User: The target is a bacterial acylphosphatase, and the site is a largely helical patch of its surface. The binder is an antibody Fv.

Target: MTVERKRAQIRIAGKVQGVFFRASAREQARARNLGGWVRNNPDGTVEAVLEGPADDVEEVVEWAHHGPKAAQVDDIDVQWMDPKGDVQTFEVRR

Starting binder: VH: EVKLEESGAELVRPGASVTLSCAASGYDFTKRAIHWVKQPPVGGLEWIGTLNAGAGLTAYNQNFKGRATLTADKSSSTAYMELRSLTSEDSAVYYCTRRAWLEHDGVDYLVIDYWGQGTSVTVSS VL: DIQMTQSPSSLSASLGGKVTITCQSSQDIKKKLGWYQHKPGKGPRLLIHYASTLLPDIPSRFSGSGSGRDYSFSISNLEPEDTATYYCLQERSRPLTFGAGTKLELK

What lines the site?

Model: One helical stretch of the target supplies E27, Q28, A31 and R32, and another supplies the acidic D55, D56, E59 and E62, along with W63, H65 and H66. Numbering runs sequentially along each chain, including VH and VL. Every structure and binding outcome here is computed, not measured.

User: The first round is VH Y109→N, at a tyrosine that grazes target A31, R32 and E59. Does it weaken the interaction?

Model: Yes, the predicted interaction is far weaker, and no reliable pose emerges. The ring may support the CDR-H3 loop more than its light contacts suggest. The starting design remains the reference, meaning the best so far, on which each round builds.

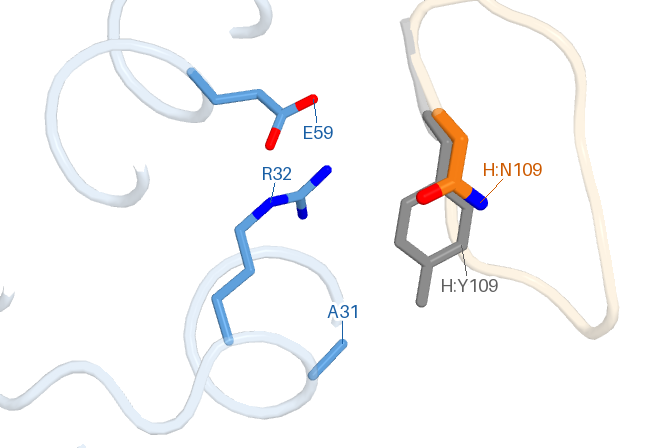
VH Y109→N beside target A31, R32 and E59, with the old side chain gray, the new one orange and target residues blue. The close-ups each come from a single predicted structure, whose polar contacts are dashed; a bond that most other predictions lack is treated as absent in the text.

User: VH G106 skims target E27 and Q28. VH D108 makes backbone hydrogen bonds with target Q28 and R32, and both hydrogen-bonds to and rests against W63. Would G106→M with D108→K make the binder better?

Model: Probably not; it looks far worse. The binder has no convincing modelled placement. Reversing a charge near target R32 could disrupt those bonds, but losing glycine's flexibility could also be responsible.

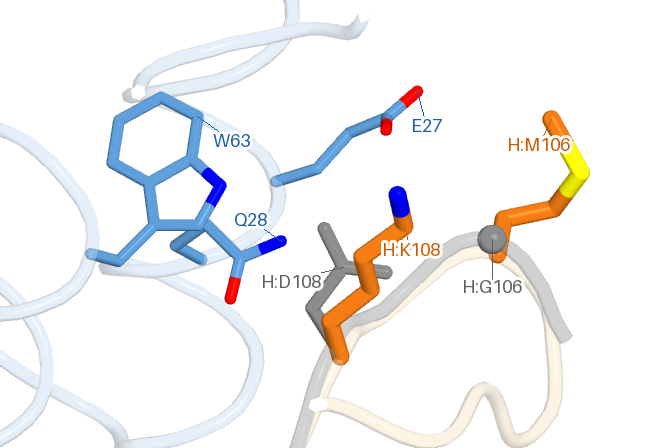
VH G106→M and D108→K with target E27, Q28 and W63.

User: VH R32, in CDR-H1, has no consistent target contact. With R32→E, would the complex be more or less stable?

Model: More stable, by prediction, so this becomes the reference. The glutamate has no consistent partner either, so contacts don't explain the gain.

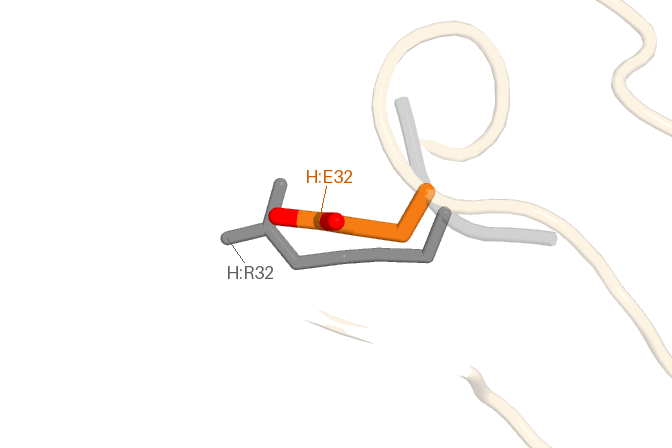
VH R32→E, with no target residue near enough to draw.

User: True or false: VH D108→I, replacing the aspartate that bonds with target Q28, R32 and W63, strengthens binding.

Model: False; predicted binding gets weaker. Isoleucine keeps the backbone bond with target R32 and still leans on W63, but the hydrogen bonds to Q28 and W63 go, as does VL K32's salt bridge to target D56. New VH contacts with target E62, H65 and H66 apparently cannot replace that polar network.

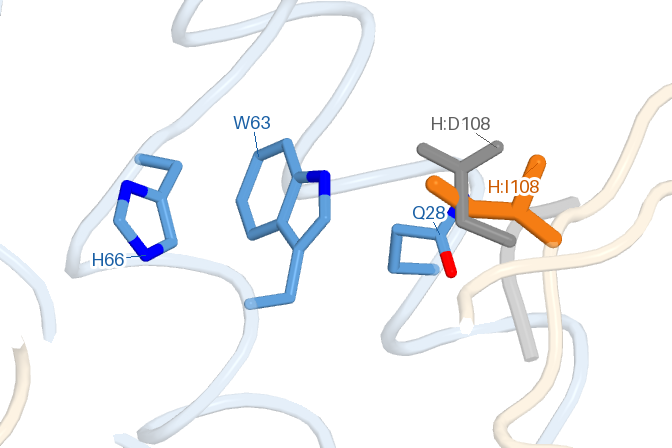
VH D108→I with target Q28, W63 and H66.

User: VH V107, in CDR-H3, sits against target A31. Does V107→S weaken the interaction?

Model: Yes, it is predicted to weaken it greatly. Serine only brushes target E27, Q28 and A31, and VH D108 stops packing against target W63, although some contacts form elsewhere. Valine's nonpolar branches probably suit alanine's methyl group and steady the loop.

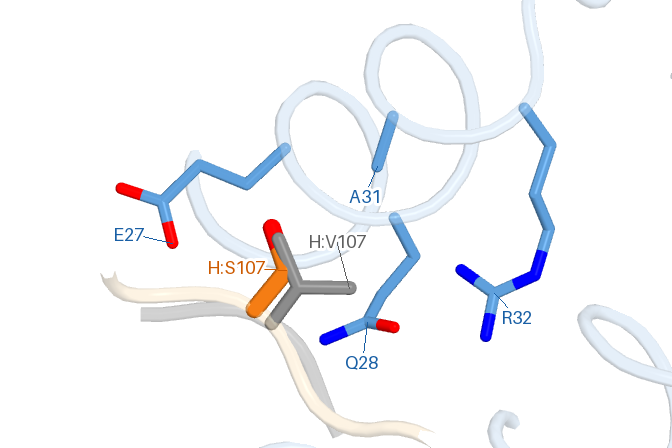
VH V107→S with target E27, Q28, A31 and R32.

User: VH W101, in CDR-H3, lies against target E59, E62 and W63. VL K32, in CDR-L1, forms salt bridges with target D56 and E59, near the like-charged R32. Would W101→H with K32→Y improve the binder?

Model: Probably not; the prediction is much worse, with no dependable pose. The pair shrinks a packing surface and removes a positive charge facing acids, and either might account for the loss.

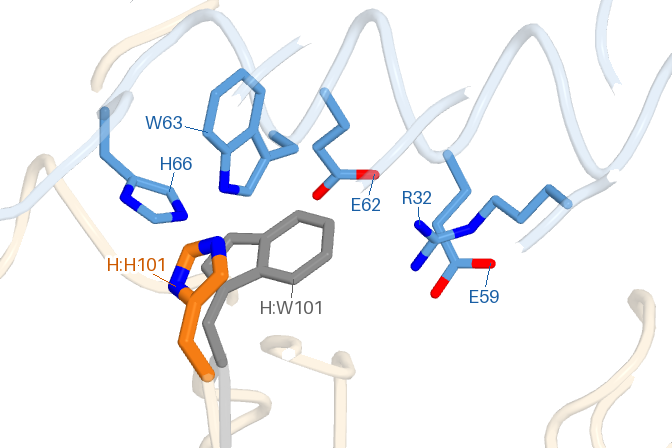
VH W101→H, overlaid on the earlier pose, with target R32, E59, E62, W63 and H66.

User: In CDR-L3, VL R92 forms a salt bridge with target D56, while VL R94 just reaches target E62. Would R92→Y with R94→F leave the complex more or less stable?

Model: Much less stable, as modelled. Neither ring finds a lasting contact, though VL K30 picks up a salt bridge to target D56. This acidic stretch likely prefers positive partners, but the two mutations' effects can't be separated.

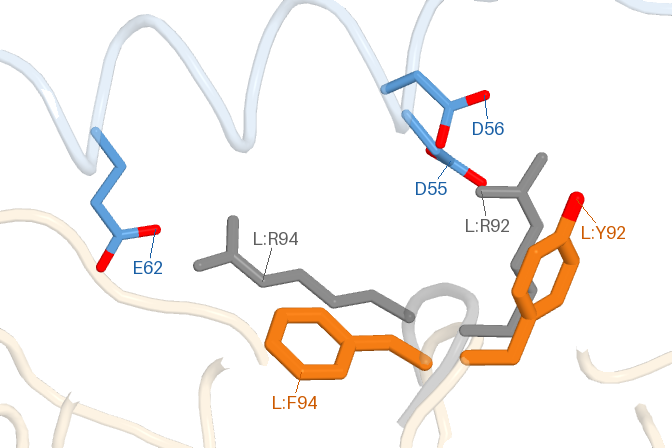
VL R92→Y and R94→F with target D55, D56 and E62.

User: True or false: VL K32→N alone, replacing the lysine paired with target D56 and E59, strengthens binding.

Model: False; computed binding gets far weaker, and no trustworthy pose remains. Asparagine is short and neutral, which suggests that lysine's reach toward those acids outweighs any repulsion from target R32.

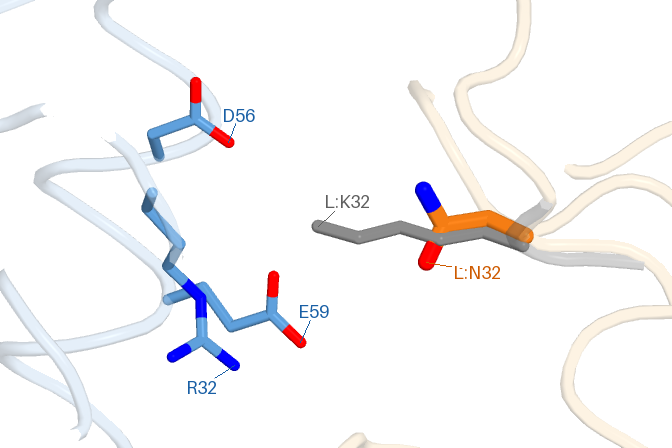
VL K32→N, overlaid on the earlier pose, with target R32, D56 and E59.

User: VH G54, in CDR-H2, has no regular target contact, and VH G106 skims target E27 and Q28. Does G54→R with G106→S weaken the interaction?

Model: No, the predicted interaction tightens, and both mutations join VH E32 in the reference. The arginine lies against target H65 and hydrogen-bonds to it, while the serine stays as peripheral as the glycine. VH N52 gains a hydrogen bond to target E62, and VH L110 loses its backbone bond to target E59. Arginine's long reach is a plausible cause, though neither mutation is tested alone.

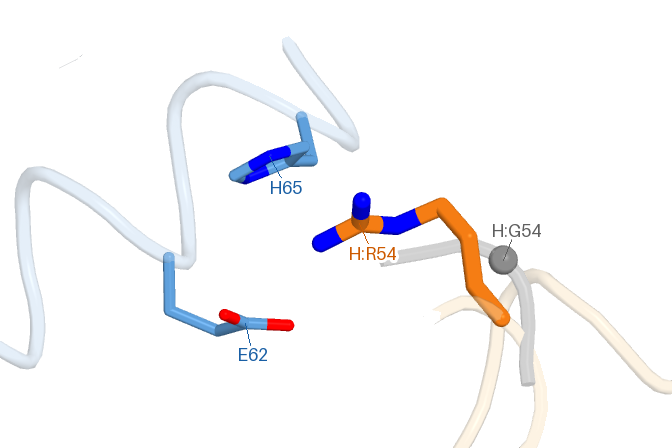
VH G54→R with target E62 and H65.

User: VH V107 now nestles against target Q28 and A31. Would V107→L make the binder better?

Model: Probably not; it looks far worse in the prediction. Leucine presses against target E27 as well, but neighboring VH D108 loses its backbone bond with target Q28. Taken with the serine result, this suggests a need for a side chain both compact and nonpolar.

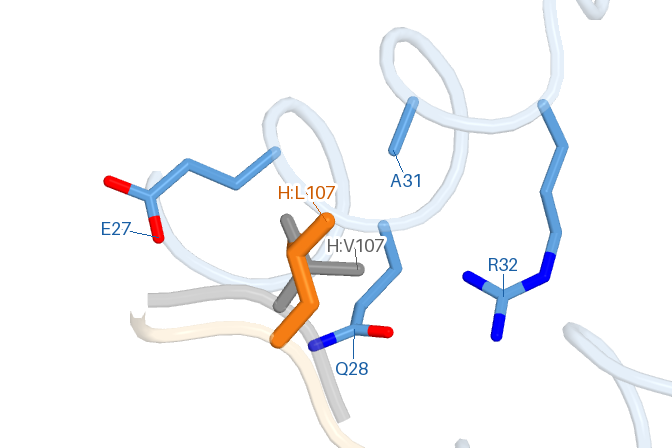
VH V107→L with target E27, Q28, A31 and R32.

User: VH Y109 now rests on target R32. With Y109→D, would the complex be more or less stable?

Model: It is expected to be far less stable. The binder adopts a different pose, in which the aspartate holds no steady contact. An acid might seem a natural partner for arginine, but both this and the asparagine result point to a need for the ring's bulk.

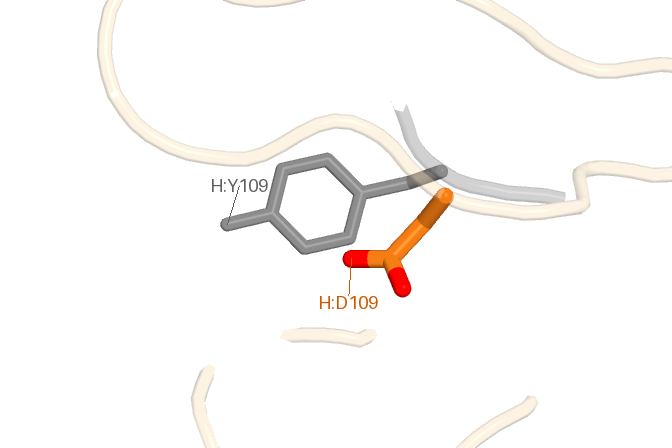
VH Y109→D, with the earlier binder overlaid on the new pose and no target residue near enough to draw.

User: VH W101 currently packs against target E59, E62, W63 and H66. True or false: W101→F strengthens binding.

Model: True, predicted binding improves, and the reference takes on F101. Phenylalanine keeps the same partners. VH E32 gains a hydrogen bond to target H66, and VH L110 packs against target E59 and regains its backbone bond there, while VH N52 lets go of target E62. The smaller ring may let nearby residues settle more snugly.

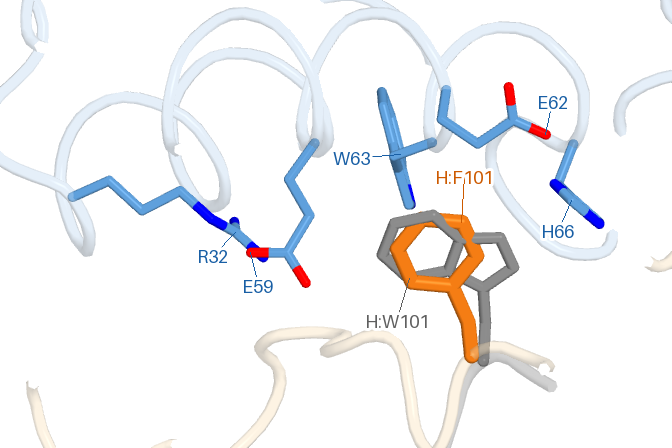
VH W101→F with target R32, E59, E62, W63 and H66.

User: VH L110, in CDR-H3, has that hold on target E59, and VL Q27, in CDR-L1, scarcely meets target M1. Does L110→H with Q27→S weaken the interaction?

Model: Yes, the modelled interaction weakens sharply, leaving no credible pose. A polar ring may fit poorly where leucine packs, but the VL mutation could contribute too.

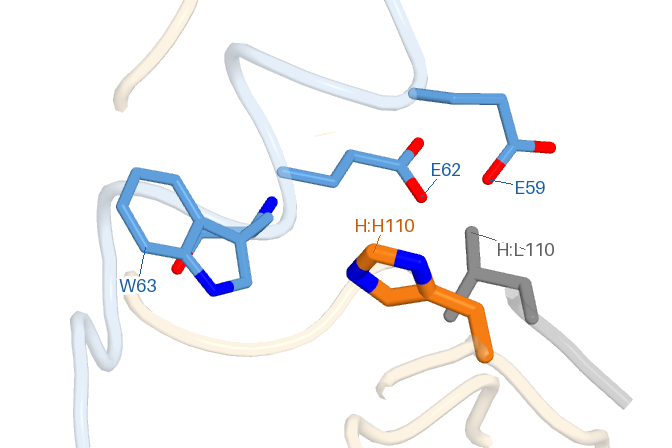
VH L110→H with target E59, E62 and W63.

User: VH F101 contacts target E59, E62, W63 and H66, while VH D105, in the same loop, grazes target E27. Would F101→W with D105→E make a better binder?

Model: Probably not; it is predicted to be worse. Tryptophan keeps the same neighbors, and the glutamate finds no stable partner. Hydrogen bonds vanish from VH K31 and E32 to target H66, and from VH D108 to target Q28. That fits the earlier preference for phenylalanine, though the share due to D105→E is unclear.

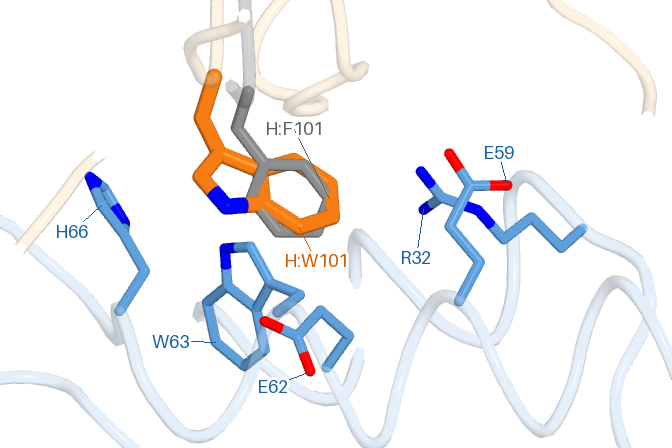
VH F101→W with target R32, E59, E62, W63 and H66.

User: If VH F101→L replaced that ring against target E59, E62, W63 and H66, would the complex be more or less stable?

Model: Less stable, according to the prediction. Leucine retains target W63 and H66 but no longer packs against the glutamates. VH L110 now meets target E62, but VH E32 also comes near that like charge. A flat, medium-sized ring seems to fill this spot better than leucine or tryptophan.

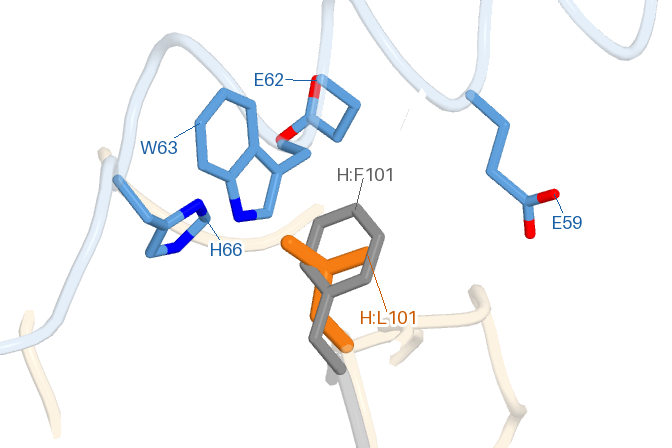
VH F101→L with target E59, E62, W63 and H66.

User: Which design comes out best overall?

Model: The one carrying VH R32→E, G54→R, W101→F and G106→S, with VL unchanged. It is predicted to be far better than the start, and its interface is modelled with confidence.

Final binder: VH: EVKLEESGAELVRPGASVTLSCAASGYDFTKEAIHWVKQPPVGGLEWIGTLNARAGLTAYNQNFKGRATLTADKSSSTAYMELRSLTSEDSAVYYCTRRAFLEHDSVDYLVIDYWGQGTSVTVSS VL: DIQMTQSPSSLSASLGGKVTITCQSSQDIKKKLGWYQHKPGKGPRLLIHYASTLLPDIPSRFSGSGSGRDYSFSISNLEPEDTATYYCLQERSRPLTFGAGTKLELK

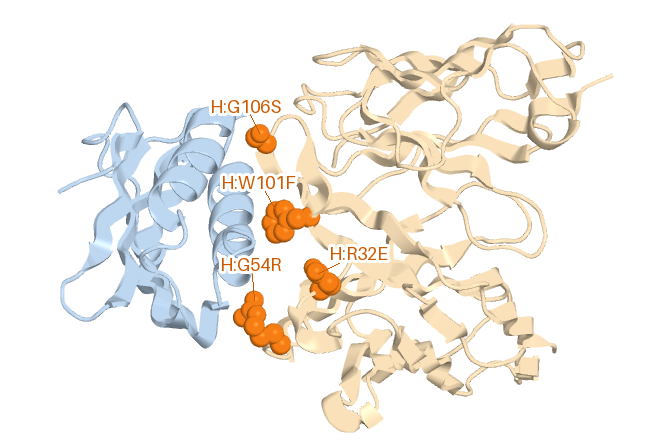
The whole final complex, with the target pale blue, the binder pale orange and side chains that differ from the start as orange spheres.

User: What does this target want from a binder?

Model: The predictions favor a closely fitted CDR-H3. In VH, that means phenylalanine at 101 against target E59, E62, W63 and H66, a compact valine at 107 on A31, and aspartate at 108 bonding with Q28, R32 and W63. Tyrosine at 109 covers target R32, and leucine at 110 meets target E59.

Around that core, they favor long, positive side chains facing the target's acids: VL K32 to E59, VL R92 to D56, and VH R54, which engages H65 and, in the final design, forms a salt bridge with E62. Of these, only K32 is tested alone. Glutamate is preferred to arginine at VH 32, where it ends up bonding to target H66.

They argue against removing the VL positive charges, putting small polar residues at VH 109, giving up the aspartate at VH 108, or swapping VH V107 for something more polar or bulkier. Extra contacts are no guarantee of better predicted binding when the network around VH D108 suffers.